The target is an HAD family hydrolase from Actinomycetes.

Target sequence: MAENRAVFFDIGDTLASPVFEAGLVARLAVYPFVPDVMARLRAAGGDDVELAVGLISNTGHATAAMMNDLLSESGLQALVDTDLCLFSSVEGLDKSQPAFFELARDRADVSAASCVFVGEDAAERAIAASVGFRVSPHPLHVLHLVETERSTNPHV

Starting binder sequence: MSDKELVDKIFEIADKIFDALKDPNASNEEIEKLLEEFRRLLSSLTGIDPETLDIITMMYAFLVRKVDERR

Predicted starting complex, target first:
């Protein structure tokens, strides 16, 4: 059965390492495999199945403008759906709260079962799972899942 | 064990390594044992498609680097 899907990535230790200068995040050092993973995820979506890609991240005190600059300068902004980027410092929720994942689901306008949270923190994955999200510890793992599901359920 | 079951196991081990890397009390010996099991399972894959093998190989290389950085 073809359904629209959404994949929400954590940033730190999942897509990039934050680089700090004077106690502030100055840039995001994106892992070398990330652009290829995102391109392959987009290609794995079918003609009648939309695969949306977003972010869900705890961002301290960063403003929306600061996050937009960091994402643009790192190249991540071009790889994700801007309307599906959730930052705790902007939304007033964080990943310790099931409500943050519910907000992500609602913005993607899909069921929780059609959402995946990708992050290496097991406690955050447990919270996403409690909302009904599928979970993955790493971008390479979720890419494998999505590509395998496409192979077993090809659409015409 | 089928290649699908091996791949599922490999990603389960990767998740355990991620959890251990974030735990300051986890021993490097424990983490290195998990990484060796990952390598052993990867070496057991015989009929896997090139795209999946590519993904697992990239995962292994990434984990080796993260373990080396911990030392």
């Amino acid at each position: 059965m073809a359904e629209n899907r959404a994949v929400f990535f954590d940033i730190g230790d999942t897509l990039a390492s934050p680089v700090f200068e004077a106690g502030l995040v100055a840039r995001l050092a994106v892992y070398p495999f990330v652009p290829d993973v995102m391109a392959r995820l987009r290609a794995a979506g079918g003609d009648d199945v939309e695969l949306a890609v977003g972010l869900i991240s705890n961002t301290g005190h960063a403003t929306a403008a600061m996050m937009n600059d960091l994402l643009s300068e790192s190249g991540l902004q071009a790889l994700v759906d801007t309307d599906l980027c959730l930052f705790s410092s902007v939304e007033g929720l964080d990943k310790s709260q099931p409500a943050f994942f519910e907000l992500a689901r609602d913005r993607a306008d899909v069921s929780a079962a059609s959402c995946v949270f990708v992050g290496e923190d097991a406690a955050e994955r447990a919270i996403a799972a409690s909302v009904g999200f599928r979970v993955s510890p790493h971008p390479l793992h979720v890419l494998h899942l999505v590509e395998t599901e496409r192979s077993t359920n090809p659409h015409v | 064990m089928s290649d699908k079951e091996l791949v599922d196991k490999i990603f389960e081990i990767a998740d355990k390594i991620f959890d251990a890397l974030k735990d300051p009390n986890a021993s490097n010996e424990e983490i290195e044992k998990l990484l060796e099991e990952f390598r052993r399972l990867l070496s057991s894959l015989t009929g896997i498609d090139p795209e999946t093998l590519d993904i697992i190989t990239m995962m292994y290389a990434f984990l080796v680097r993260k373990v080396d950085e911990r030392r």

All structures and binding outcomes here come from computation, and none has been measured.

What happens when the binder takes K22Y in helix 1 and F62Y in helix 3?

Result: The design scores far below the starting sequence. F62 lies against the target's Y31, F33 and H138, while K22 only grazes its E120 and D121. With both tyrosines no reliable complex is predicted, so neither can be blamed alone.

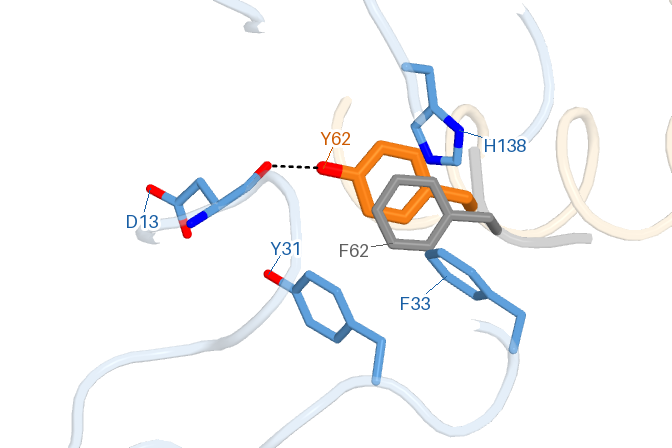
F62Y near the target's Y31, F33 and H138, with the old side chain gray, the new one orange and target residues blue. Here and below, any dashes link polar atoms that lie close in one sampled model; some don't hold up in repeat predictions, and the text doesn't count them.

How does the binder fare with F11K and K22M in helix 1, plus E51L and K66R in helix 3?

Result: The set is computed to be strongly unfavorable, and the binding pose becomes uncertain. F11 rests on the target's H141 and H144, whereas the other three original residues make only marginal contact. Trading that ring for a charged chain is a plausible cause.

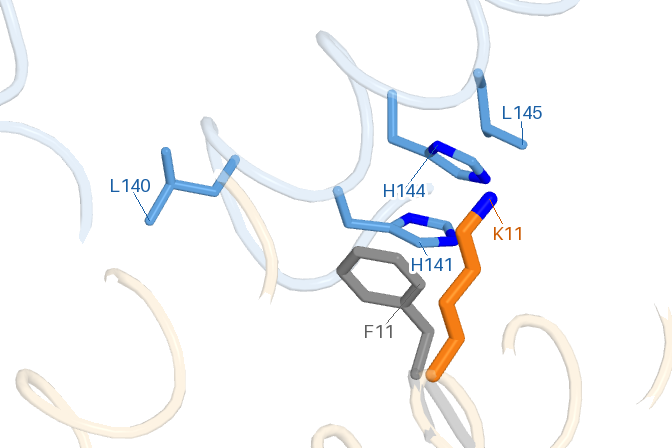
F11K overlaid on the earlier pose, near the target's L140, H141 and H144.

What do F11N, M59L, F62W and K66D do together?

Result: This design falls far below the parent sequence, with no dependable pose. It alters F11 and F62 again, along with M59, which sits against the target's H138 and L140. Asparagine may cover too little surface and tryptophan may need too much room, but their effects cannot be separated.

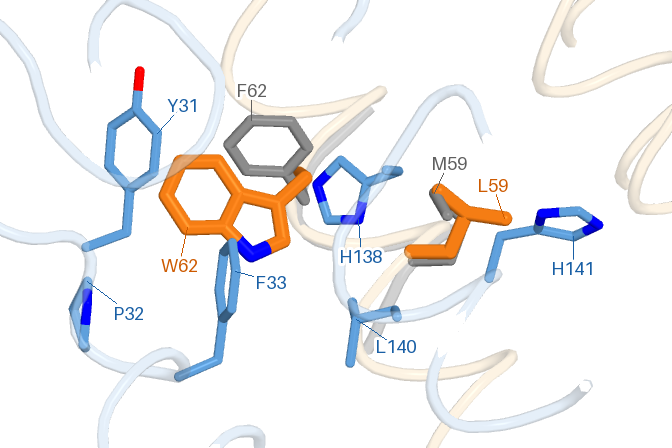
F62W and M59L overlaid on the earlier pose, near the target's Y31, F33, H138 and L140.

What is the effect of E51N alone, in helix 3?

Result: It is computed to be strongly favorable and becomes the parent sequence. E51 only skims the target's R40 and E147. N51 hydrogen-bonds to R40 through its backbone, and the binder's neighboring T52 now meets the target's H144. Since the bond does not use the side chain, a shorter, neutral residue may simply let the helix settle closer, with less repulsion from E147.

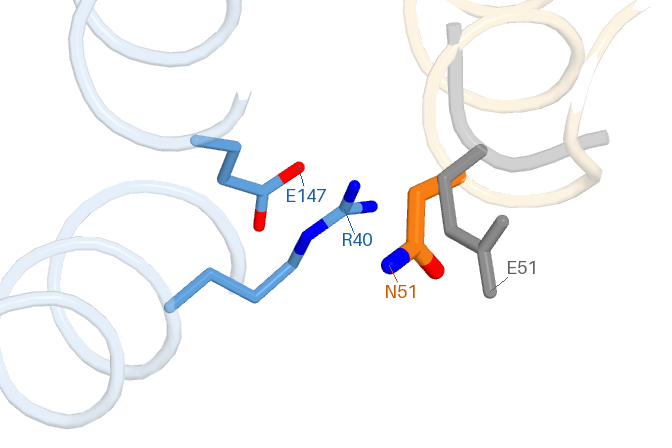
E51N beside the target's R40 and E147.

How does F11Y combined with I55E in helix 3 compare?

Result: The pair scores far below the new parent sequence, and its placement on the target is unreliable. I55 nestles among the target's R40, L140, L143 and H144. Burying a carboxylate against those leucines is probably costly, though the hydroxyl added at position 11 may also contribute.

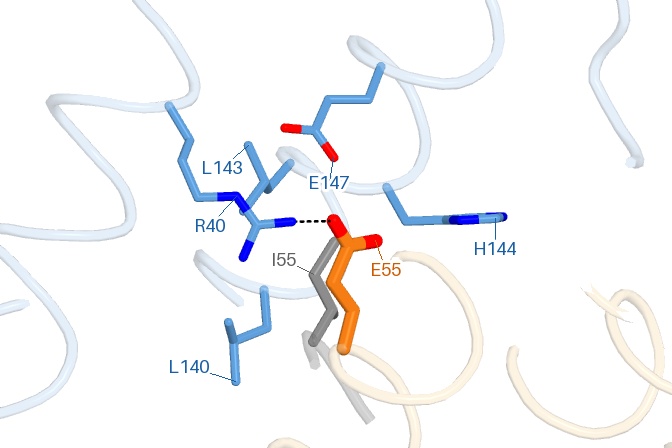
I55E among the target's R40, L140, L143 and H144.

What follows from F11Y, K22Y, N51K and R65T?

Result: They are computed to be highly unfavorable, again leaving no trustworthy complex. In the parent sequence, K22 forms a salt bridge with the target's E120 and a hydrogen bond to its backbone, which suggests a use for its positive charge. The design also changes the ring at 11, the beneficial N51, and R65, which brushes the target's P32.

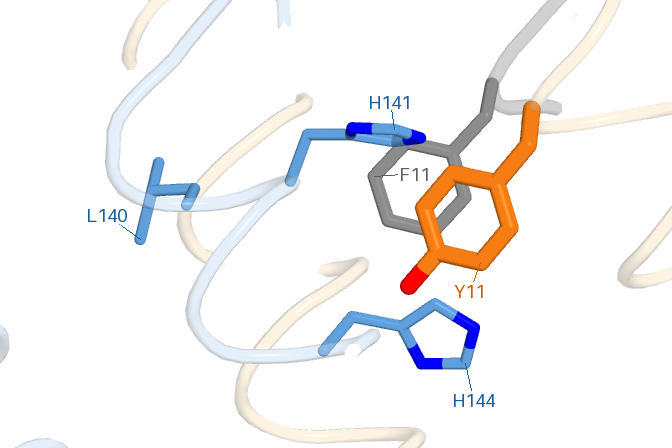
F11Y beside the target's L140, H141 and H144.

What about K22R with F62H?

Result: The design scores far above the parent sequence, and both substitutions are carried forward. R22 gives up lysine's hydrogen bond to the backbone of target E120, but keeps the salt bridge and lies against that residue. H62 retains phenylalanine's contacts with the target's Y31 and F33, which the binder's M58 now also reaches. A smaller, more polar ring may suit this spot, although the credit could belong to either change.

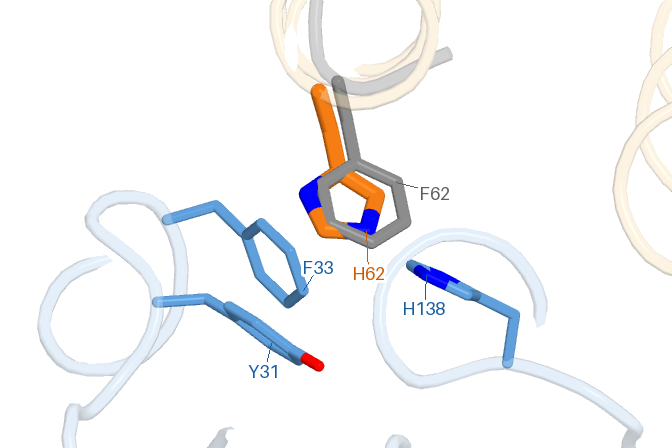
F62H beside the target's Y31, F33 and H138.

How does the binder respond to F18Y and R22N in helix 1, with H62N and R65F in helix 3?

Result: The combination is computed to be strongly unfavorable. Y18 and N62 each hydrogen-bond to the target's H138, and the binder's K66 bonds to the backbone of target D13. However, N22 loses the E120 salt bridge, N62 leaves Y31, F65 leaves P32, and the binder's V7 comes away from H144. The new hydrogen bonds apparently cannot repay the lost packing and charge pairing.

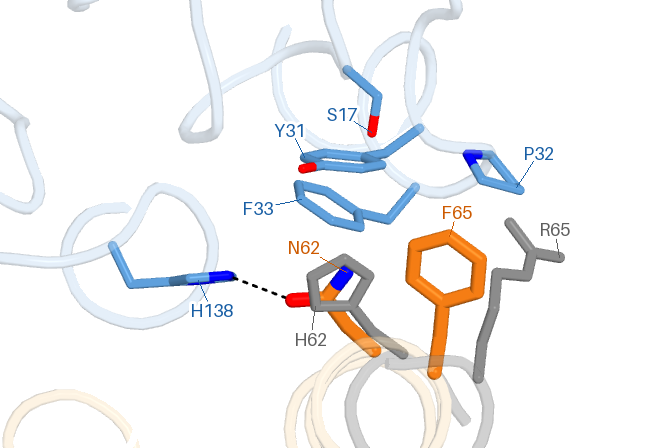
H62N and R65F near the target's Y31, P32, F33 and H138.

What comes of V7H in helix 1 together with I55Y, M59L and R65M?

Result: It lands far below the parent sequence, without a credible pose. V7 and I55 both lean on the target's H144, and I55 also contacts its L140 and L143. Rings may fit poorly where these compact, branched side chains sat, though no single substitution is isolated.

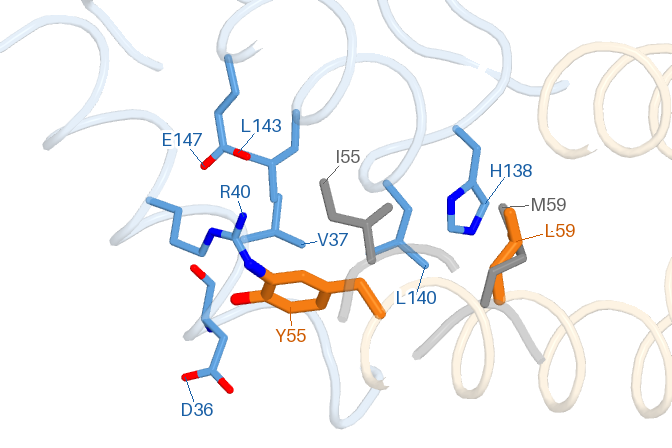
I55Y and M59L overlaid near the target's R40, H138, L140 and L143.

What happens with just F18Y and R22K?

Result: The pair is computed to be unfavorable. Y18 adds a hydrogen bond while still resting on the target's H138, and K22 keeps the E120 salt bridge and regains the bond to its backbone. The binder's M58 loses target F33, but otherwise the contacts do little to explain the decline.

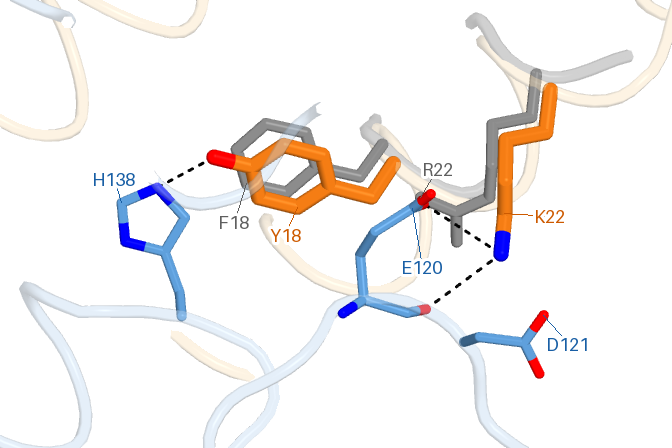
F18Y and R22K near the target's E120, D121 and H138.

What does F11R do by itself?

Result: This substitution scores far below the parent sequence. Where F11 covered the target's H141 and H144, R11 makes no lasting contact, and the binder adopts another pose. Because it is the only change, this is direct support for phenylalanine helping to anchor the modelled complex.

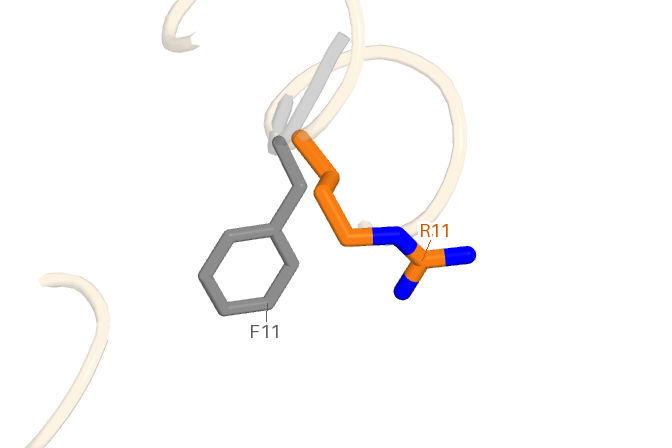
F11R with the old binder laid onto the new pose, and no target residue near enough to draw.

How do F11H, F18L, T52S and D54A fare as a group?

Result: They are computed to be very unfavorable, and no pose is well supported. D54A removes the side chain that forms a salt bridge with the target's R40, T52S trims one that touches H144, and F18L shrinks one on H138. Histidine keeps a ring at 11 but is smaller and more polar, and may not stand in for phenylalanine.

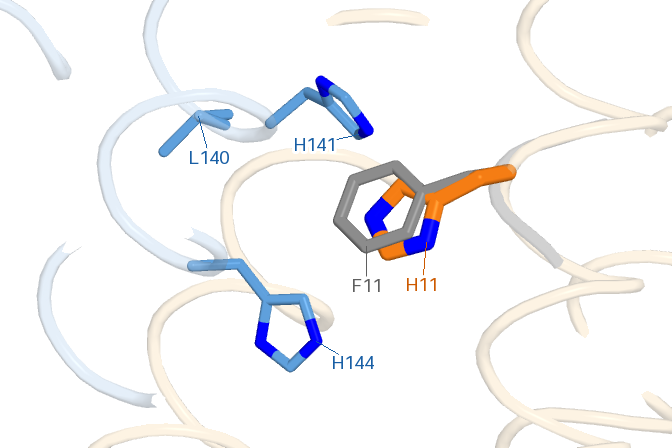
F11H overlaid on the earlier pose, near the target's L140, H141 and H144.

What changes with F18L, E32D, T52V and M59L?

Result: The design scores about level with the parent sequence and is not adopted. Position 32, in helix 2, has no stable target contact with either acid. V52 meets the target's H144 as the similarly shaped threonine did. L59 keeps L140 but loses H138, L18 only grazes H138, and M58 leaves F33. These conservative swaps seem tolerated as a set.

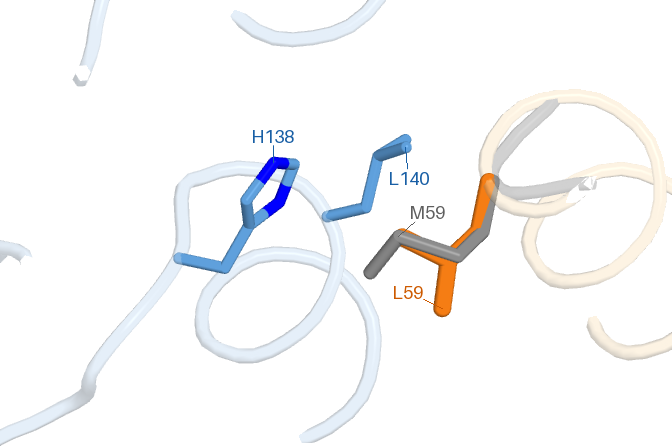
M59L beside the target's H138 and L140.

What is the outcome of D15E and F18L in helix 1, with M59L and K66R in helix 3?

Result: The design is computed to be favorable, and all four substitutions enter the parent sequence. D15 hardly reached the target's P137, but the longer E15 lies against it and forms a salt bridge with R125. R66 replaces lysine's glancing contacts with an E120 salt bridge and a hydrogen bond to the D13 backbone. Both leucines contact target H138, as H62 now does, and R22 pairs with target D121. Since the leucines also appeared in the previous, neutral design, the new charge pairs are the likelier source of the gain.

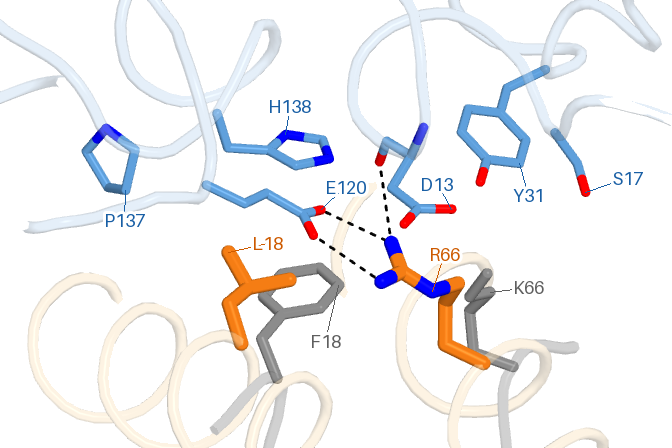
K66R and F18L near the target's D13, E120, P137 and H138.

How does I55Y behave on its own?

Result: It scores far below the parent sequence. Y55 still touches the target's L143 and H144 and adds a hydrogen bond to H144, but it loses isoleucine's contacts with R40 and L140, and T52 leaves H144. New helix 1 contacts, including a salt bridge from the binder's D19 to target R125, do not compensate. The ring is probably too bulky to seat as isoleucine does.

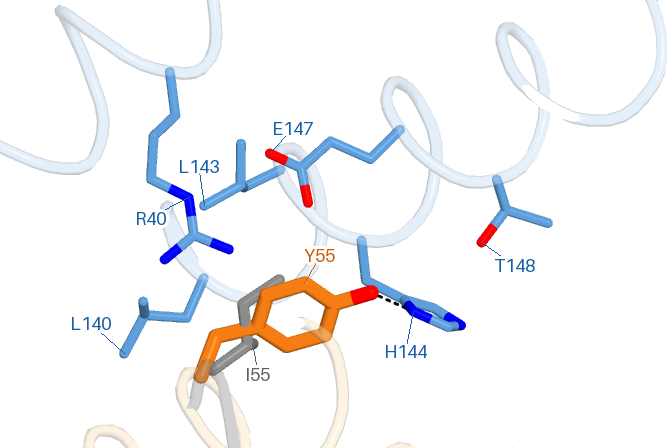
I55Y among the target's R40, L140, L143 and H144.

What results from L18F with R66N?

Result: These substitutions are computed to be unfavorable. F18 rests on the target's H138 much as leucine did, but N66 loses both D13 and E120. The binder's R22 shifts from target D121 to E120, and L59 loses H138. The missing reach and charge at 66 are the likelier explanation.

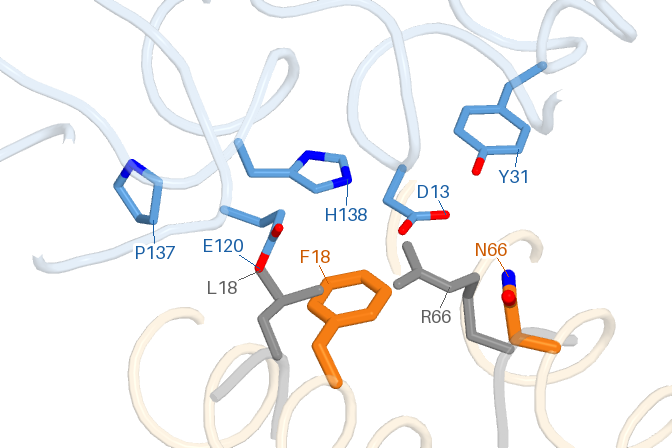
L18F and R66N near the target's D13, E120 and H138.

What is the effect of V7A with L59V?

Result: The design scores below the parent sequence, despite a new salt bridge between the binder's D19 and the target's R125. A7 no longer holds contact with target H144, and V59 keeps L140 but loses H138. Both shorter side chains appear to leave the interface less well filled.

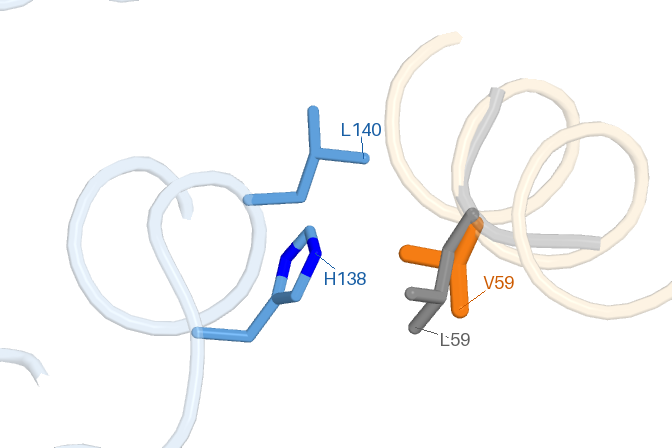
L59V beside the target's H138 and L140.

The best design overall carries D15E, F18L, K22R, E51N, M59L, F62H and K66R. It scores far above the starting sequence, and its interface is predicted with confidence.

Final binder sequence: MSDKELVDKIFEIAEKILDALRDPNASNEEIEKLLEEFRRLLSSLTGIDPNTLDIITMLYAHLVRRVDERR

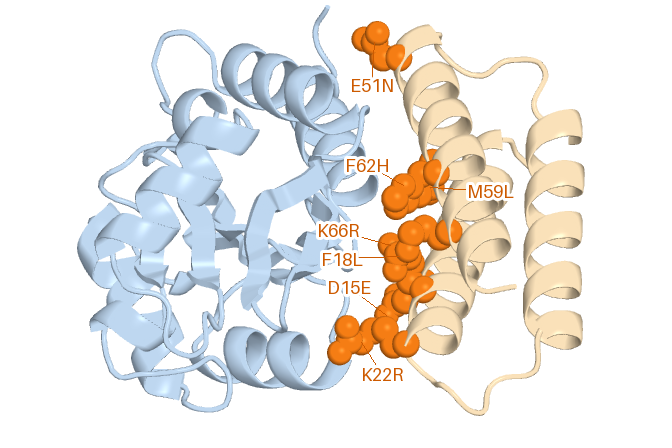
The final complex, with the target pale blue, the binder pale orange and side chains that differ from the start as orange spheres.

The predictions favor a close, nonpolar fit from binder helices 1 and 3 over the target's H138, L140, H141, L143 and H144. F11 and I55 are the clearest anchors, supported by V7, L18, T52, M58 and L59. Position 62 does best with histidine against target Y31 and F33. Around this core, the favored design pairs long positive side chains at 22 and 66 with the target's D121 and E120, and the acids E15 and D54 with its R125 and R40, while position 51 favors a small, neutral asparagine.

The predictions argue against replacing F11, putting charge or a bulky ring at 55, enlarging the ring at 62, shortening both 7 and 59, or giving up packing and salt bridges for extra hydrogen bonds. Only the lessons at 11, 51 and 55 have support from single substitutions; the rest are inferred from combinations.